Designing a minibinder against a bacterial nucleotidyltransferase domain-containing protein

Target sequence: MVLNDERIEEAADALLEAAPGSQVVLFGSYARGTARQDSDLDFLVVEPRVIARRAEMIRLAEVLRSRGIYADVLVLSARQFDDWRDVPGSAVYDAAREGRVFRGSS

Starting binder sequence: MTTKEKVLINQKKVKKVIKALKEGKKVSDEELIRLMGSMLAVLFGVSDKEGYEDAKDLYRYFNAEKIAKVLKYFQMKLKEKLERIESGLDPNN

Structure prediction before any mutation:
């Protein structure tokens, strides 16, 4: 089943809460409006600084999984986002141009 | 190794890989990840380890078409960097 906007917003809010100060970007087929039942939910989480990126990706994916939401979570530092956002073909390039941005109150 | 030498090595590798892909030859995932990481390191001034890890984490989001776009983009940026180095305009000689 394709996730509705309410579940997507729930996922984004959970990520924002779990990674304070981050920017959360929905990208991929859900951001383009072309998602199908077997489409992955893709989030990019841009944090000011990232020390253990793969551990953070696992942690944030588990936050979503605990709510019954299965998503691929890519974590980048702000510098890494800036490095990749202009590289055509990269997921970051697509996220920067097609993505739906969610920001926390802080 | 000088920045110019790193650029030339990466230019030779990316040209070979682009040709292999155009000919329908298989290039391993690890070879593609290492090449993208190496080019990222020289172009963005990060360590080889950081470049490799970035490329590896992003790799699962690529298909063949997207990989070709990234390699051609980096090939263009390597050419631009070499031109700046040879003209004395690159701050990272």
């Amino acid at each position: 089943m394709v996730l509705n906007d309410e579940r997507i917003e729930e996922a984004a809010d959970a990520l924002l809460e779990a990674a304070p100060g981050s920017q959360v970007v929905l990208f991929g087929s859900y951001a383009r409006g072309t998602a199908r039942q077997d489409s992955d939910l893709d989030f990019l989480v841009v944090e000011p600084r990232v020390i253990a990126r793969r551990a953070e990706m696992i942690r944030l994916a588990e936050v979503l999984r605990s709510r019954g939401i299965y998503a691929d979570v890519l974590v980048l530092s702000a510098r890494q986002f800036d490095d990749w956002r202009d590289v055509p073909g990269s997921a970051v390039y697509d996220a920067a141009r097609e993505g739906r941005v969610f920001r926390g109150s802080s | 190794m000088t920045t110019k030498e790193k650029v030339l090595i990466n230019q030779k590798k990316v040209k070979k890989v682009i040709k292999a892909l155009k000919e329908g030859k298989k290039v391993s995932d690890e070879e593609l990840i290492r090449l993208m990481g190496s080019m990222l390191a020289v172009l963005f001034g990060v360590s080889d380890k950081e470049g490799y890890e970035d490329a590896k984490d992003l790799y699962r989001y690529f298909n063949a078409e997207k990989i070709a776009k990234v390699l051609k983009y980096f090939q263009m940026k390597l050419k631009e960097k070499l031109e700046r180095i040879e003209s004395g305009l690159d701050p990272n000689n």

All structures and binding outcomes here are predicted by computation, and none is measured in an experiment.

1. Do glycine 45 to glutamate and aspartate 57 to glutamate leave the starting design binding better or worse? Prediction: Far worse. The binder's Asp57 forms salt bridges with target Arg53 and Arg54, whereas Glu57 only rests against target Arg53 and Met57. Losing both bridges may be the cost, though the replacement at loop position 45 could contribute.

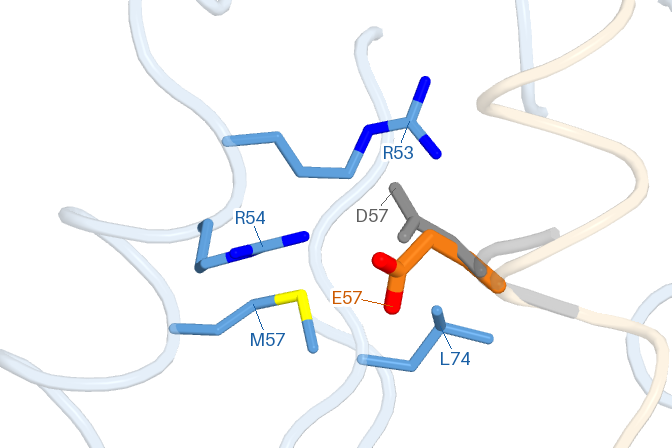
Aspartate 57 to glutamate, with the old side chain gray, the new one orange, and target Arg53, Arg54 and Met57 blue. Dashes in these pictures mark polar contacts in a single prediction; the text counts only contacts that most of the models share.

2. Where does a design with phenylalanine 44 to arginine and lysine 66 to leucine land relative to the start? Prediction: Far below it. Originally, Phe44 lies against target Asp83 and Lys66 pairs with target Asp94. The new design cannot be placed reliably on the target, so its contacts are unknown.

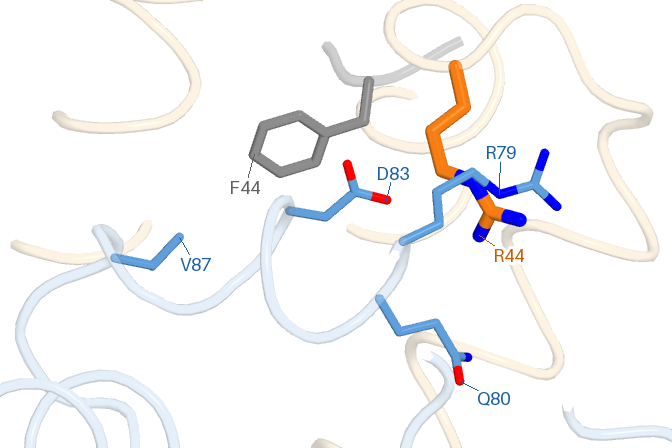
Phenylalanine 44 to arginine, near target Arg79, Gln80 and Asp83.

3. Would the starting design bind better or worse after aspartate 54 to valine and arginine 60 to lysine? Prediction: Far better. On helix 3, Val54 gives up aspartate's polar bonds to target Arg53 and Gln80 but still meets target Trp84, whose ring plausibly prefers a small nonpolar neighbor. Lys60 forms a salt bridge with target Asp72, which arginine only grazes, and binder Glu50 gains a hydrogen bond to target Gln80. Either replacement may be responsible, and both carry forward.

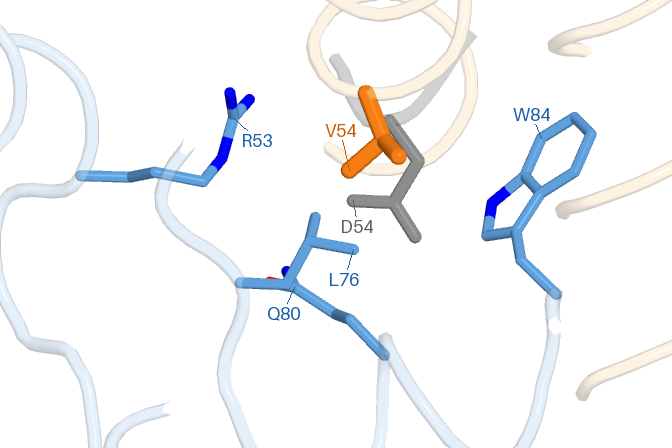
Aspartate 54 to valine, near target Arg53, Gln80 and Trp84.

4. Do lysine 56 to aspartate and aspartate 57 to tryptophan strengthen or weaken the complex, compared with the best design so far? Prediction: They weaken it greatly. No dependable bound structure emerges. Lys56 has little contact to lose, but tryptophan cannot reproduce Asp57's salt bridges to target Arg53 and Arg54, a likely cost.

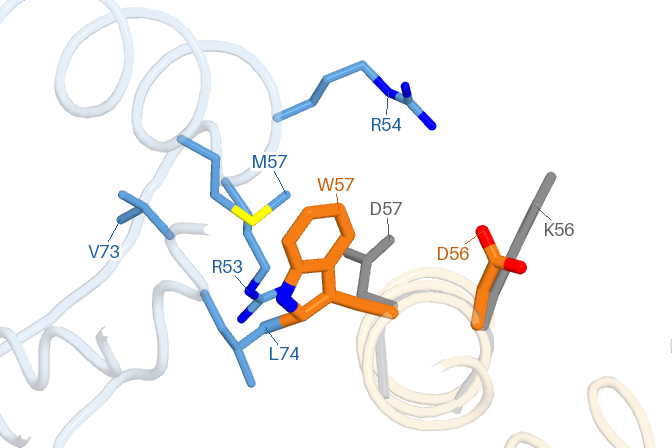
Lysine 56 to aspartate and aspartate 57 to tryptophan, near target Arg53 and Arg54.

5. Do phenylalanine 62 to methionine and alanine 68 to methionine strengthen the binder's hold? Prediction: Yes, and both are kept. Loop residue Met62 touches target Gly89 and Ser90 more lightly than phenylalanine does, and position 68 has no lasting contact either way. Binder Leu58 and Tyr73 gain packing against target Val92 and Asp86, respectively, so the benefit may be indirect.

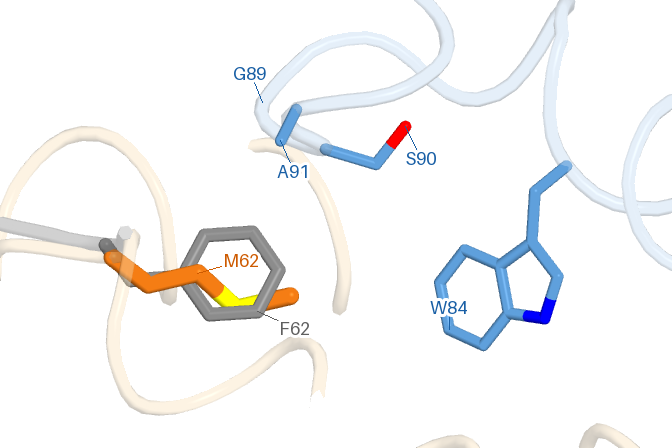
Phenylalanine 62 to methionine, near target Trp84, Gly89 and Ser90.

6. Do valine 54 to phenylalanine and phenylalanine 74 to methionine leave the binder holding the target better or worse than the best design so far? Prediction: Far worse. Phe54 reaches target Arg53 and Leu76 but loses valine's contact with target Gln80. On helix 4, Met74 only skims target Trp84, where Phe74 lies against both that ring and target Val87. Crowding at one position and lost packing at the other could each hurt.

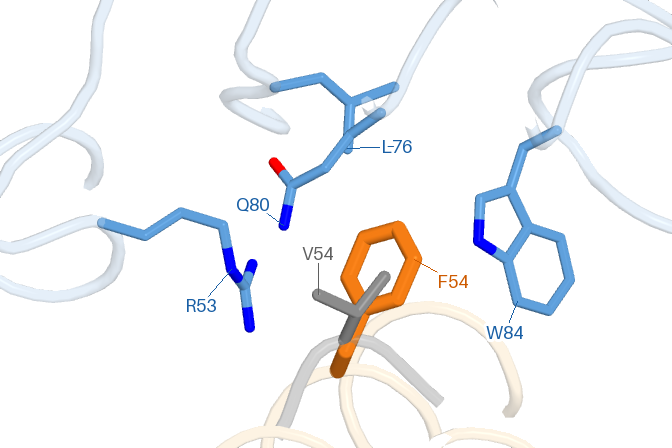
Valine 54 to phenylalanine, near target Arg53, Leu76 and Trp84.

7. Where do valine 54 to isoleucine and lysine 66 to glutamine place the binder relative to the best design so far? Prediction: Far below it. Ile54 keeps valine's contacts with target Gln80 and Trp84, while Gln66 trades the salt bridge to target Asp94 for a hydrogen bond. These modest changes do not explain so large a drop.

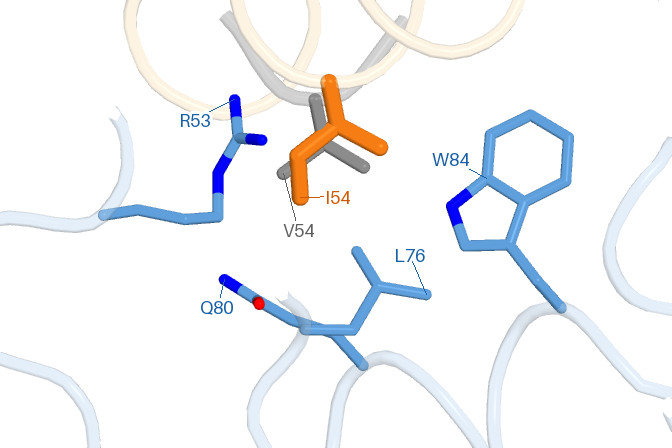
Valine 54 to isoleucine, near target Gln80 and Trp84.

8. Would binding be better or worse after valine 46 to alanine and leucine 58 to serine? Prediction: Far worse. Leu58, on helix 3, nestles against target Trp84 and Val92, and small, polar serine loses both contacts. Position 46 hardly meets the target in either form, so lost hydrophobic packing is the likelier cause.

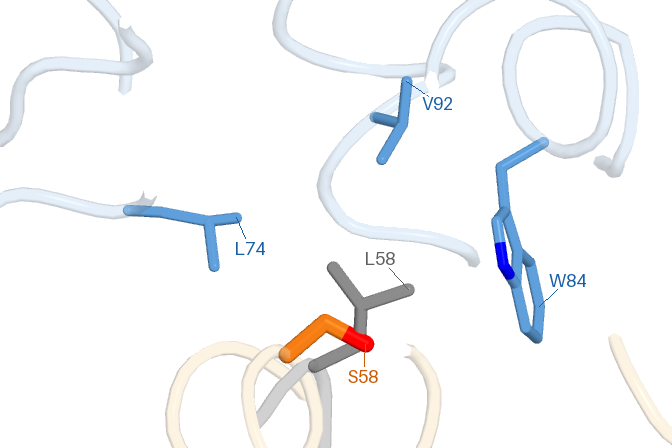
Leucine 58 to serine, near target Leu74, Trp84 and Val92.

9. Do leucine 40 to phenylalanine and phenylalanine 44 to glycine strengthen or weaken the complex? Prediction: They do neither, and are not kept. On helix 2, Gly44 retains a backbone hydrogen bond to target Arg79 but loses contact with target Asp83. Phe40 picks up that contact while staying against target Trp84, which may compensate.

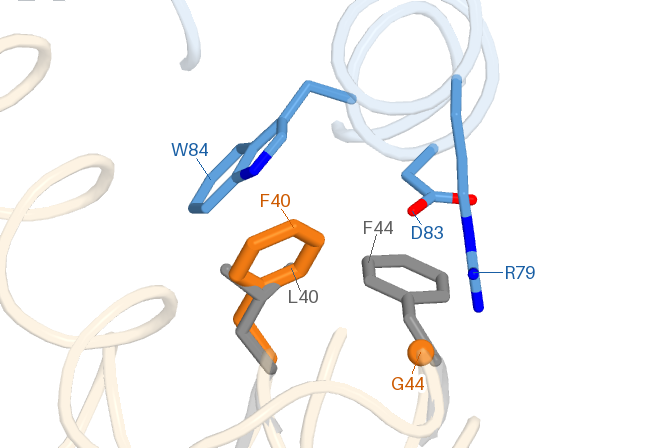
Leucine 40 to phenylalanine and phenylalanine 44 to glycine, near target Arg79, Asp83 and Trp84.

10. Do valine 46 to arginine and glutamate 83 to lysine tighten the binder's hold? Prediction: Yes, and both carry forward. Valine scarcely reaches the target from its loop, but Arg46 forms a salt bridge with target Asp83 and lies along target Arg79 despite their like charges. Binder Glu50 now pairs with that target arginine, and binder Ala55 meets target Trp84. This charge network may explain the gain, though binder Lys83, without a stable contact, could also matter.

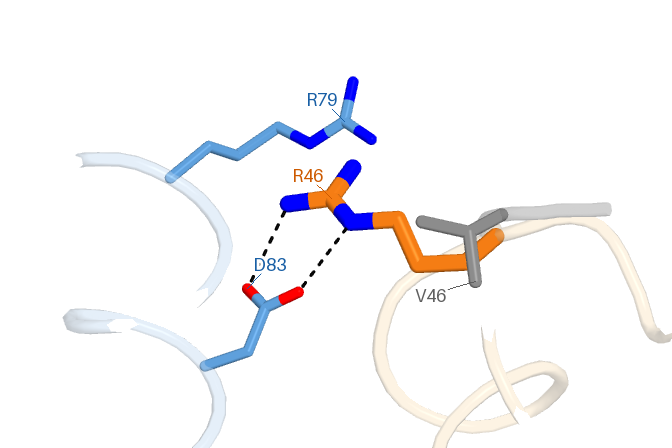
Valine 46 to arginine, near target Arg79 and Asp83.

11. Do valine 54 to aspartate and valine 70 to methionine leave binding better or worse than in the best design so far? Prediction: Far worse. Asp54 regains its salt bridge to target Arg53 but puts a charge against target Trp84, and binder Glu50 loses its hydrogen bond to target Gln80. On helix 4, Met70 lacks valine's backbone hydrogen bond to target Pro88. Both changes may contribute.

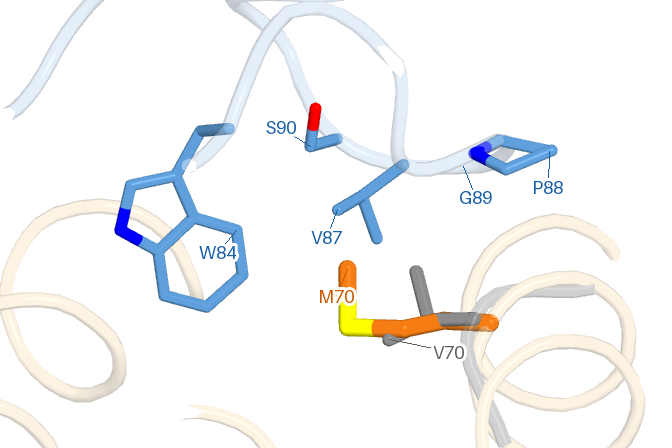
Valine 70 to methionine, near target Trp84, Val87 and Pro88.

12. Where does a design with leucine 40 to isoleucine and valine 54 to leucine land relative to the best design so far? Prediction: Below it. Ile40 keeps target Trp84 but loses target Asp83. Leu54 extends to target Leu76, while binder Ala55 comes away from target Trp84, suggesting a disturbed fit.

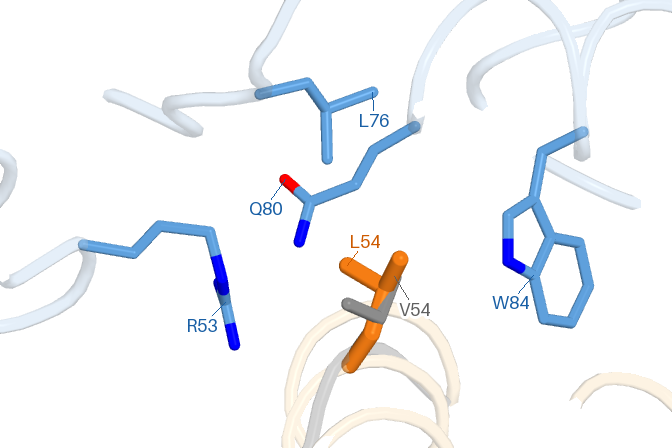
Valine 54 to leucine, near target Leu76, Gln80 and Trp84.

13. Would the binder do better or worse after glutamate 53 to methionine and valine 54 to aspartate? Prediction: Far worse. Met53 loses glutamate's backbone hydrogen bonds to target Arg53 and Arg54. Asp54 again bonds to target Gln80 as binder Glu50 lets go of it. The repetition suggests aspartate suits this spot poorly, although it is never tested alone.

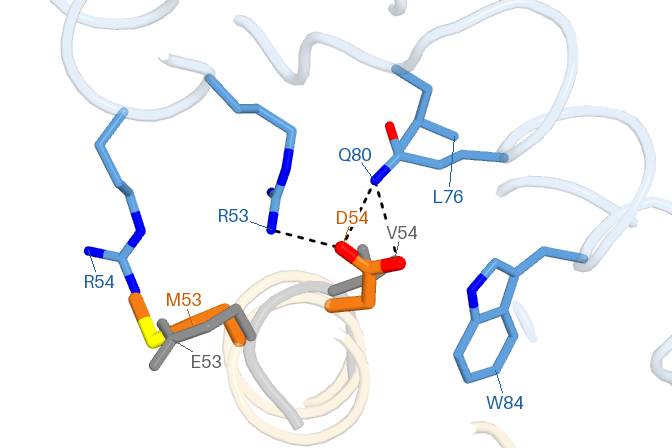
Glutamate 53 to methionine and valine 54 to aspartate, near target Arg53, Gln80 and Trp84.

14. Do valine 54 to isoleucine and lysine 66 to arginine strengthen or weaken the complex? Prediction: They do neither, and are not kept. Ile54 adds contacts with target Arg53 and Leu76, and Arg66 preserves the salt bridge to target Asp94. Isoleucine thus appears tolerable here, which casts some suspicion on the glutamine in design 7.

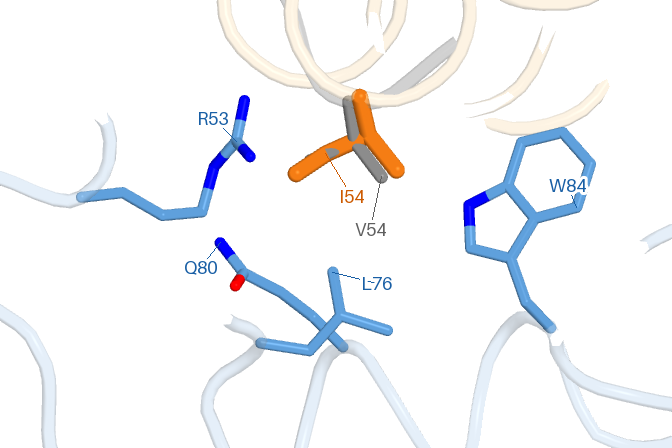
Valine 54 to isoleucine, near target Arg53, Leu76 and Trp84.

15. Do arginine 46 to asparagine and lysine 66 to tyrosine strengthen the binder's grip? Prediction: No, binding gets much weaker. Asn46 offers target Asp83 only a hydrogen bond, and Tyr66 keeps target Gly89 but loses target Asp94. Binder Glu50 also parts from target Arg79. Removing these salt bridges together probably explains the decline.

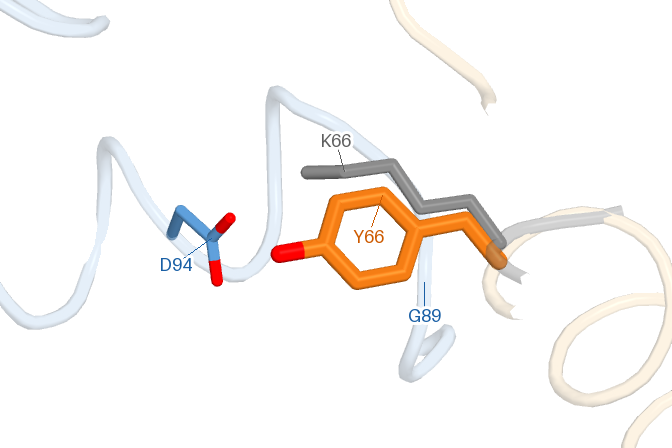
Lysine 66 to tyrosine, near target Gly89 and Asp94.

16. With glutamate 53 to aspartate and lysine 66 to methionine, does the binder hold the target more or less firmly than the best design so far? Prediction: Neither; binding looks about equal, and the replacements are not kept. Met66 stays against target Gly89 without the salt bridge to target Asp94, while Asp53 adds one to target Arg54. Either the changes offset each other or the lost bridge is dispensable.

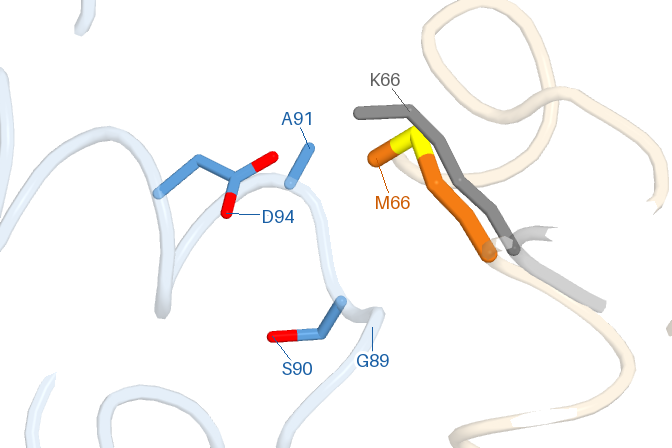
Lysine 66 to methionine, near target Gly89 and Asp94.

17. Where do phenylalanine 44 to leucine and aspartate 57 to glutamate put the binder relative to the best design so far? Prediction: On par, and neither is kept. Leu44 takes over phenylalanine's contact with target Asp83. Glu57 holds a salt bridge to target Arg54, unlike in design 1, and binder Glu53 picks up target Arg53. Keeping both arginines paired may be what matters.

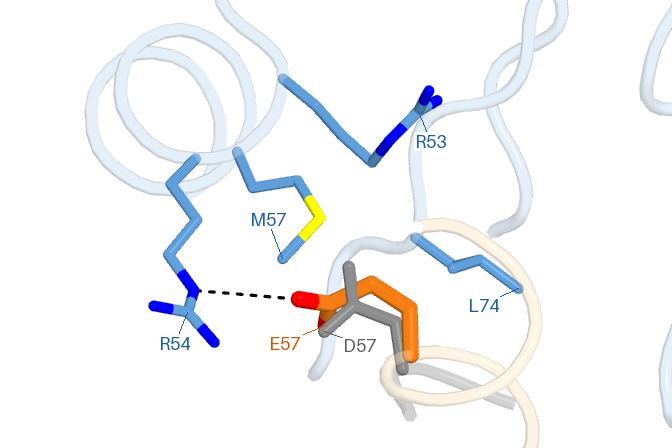
Aspartate 57 to glutamate, near target Arg53, Arg54 and Met57.

Design 10 is the best overall and is predicted to bind far better than the start. It carries Arg46, Val54, Lys60, Met62, Met68 and Lys83.

Final sequence: MTTKEKVLINQKKVKKVIKALKEGKKVSDEELIRLMGSMLAVLFGRSDKEGYEVAKDLYKYMNAEKIMKVLKYFQMKLKEKLKRIESGLDPNN

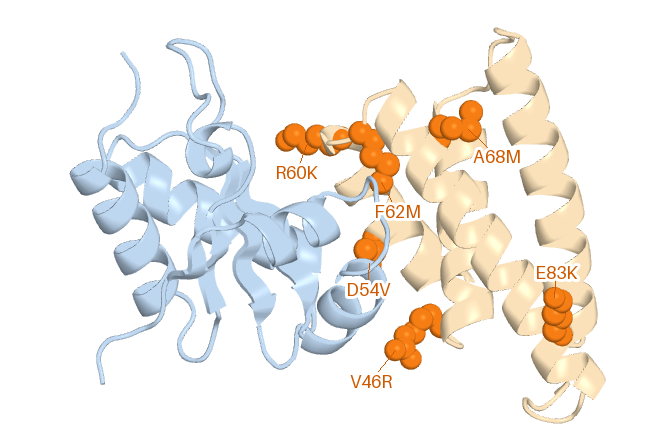
The final complex, with the target pale blue, the binder pale orange, and side chains that differ from the start as orange spheres.

The predictions favor a nonpolar cluster around target Trp84, built from binder Leu40, Val54, Ala55, Leu58 and Phe74, with binder Val70 and Tyr73 covering the target loop around Val87. Position 54 appears to suit a compact hydrophobic side chain, while position 44 accepts phenylalanine or leucine. Around this core, they favor complementary charges: an acid at binder position 57 for target Arg53 and Arg54, Glu50 for target Arg79, Arg46 for target Asp83, and Lys60 for target Asp72. Lysine or arginine at position 66 pairs with target Asp94, though methionine can be tolerated.

Because the replacements come in pairs, individual blame is uncertain. Still, the predictions disfavor designs with aspartate, phenylalanine or, less severely, leucine at binder position 54, tryptophan at 57, serine at 58, methionine at 70 or 74, or several salt bridges removed at once.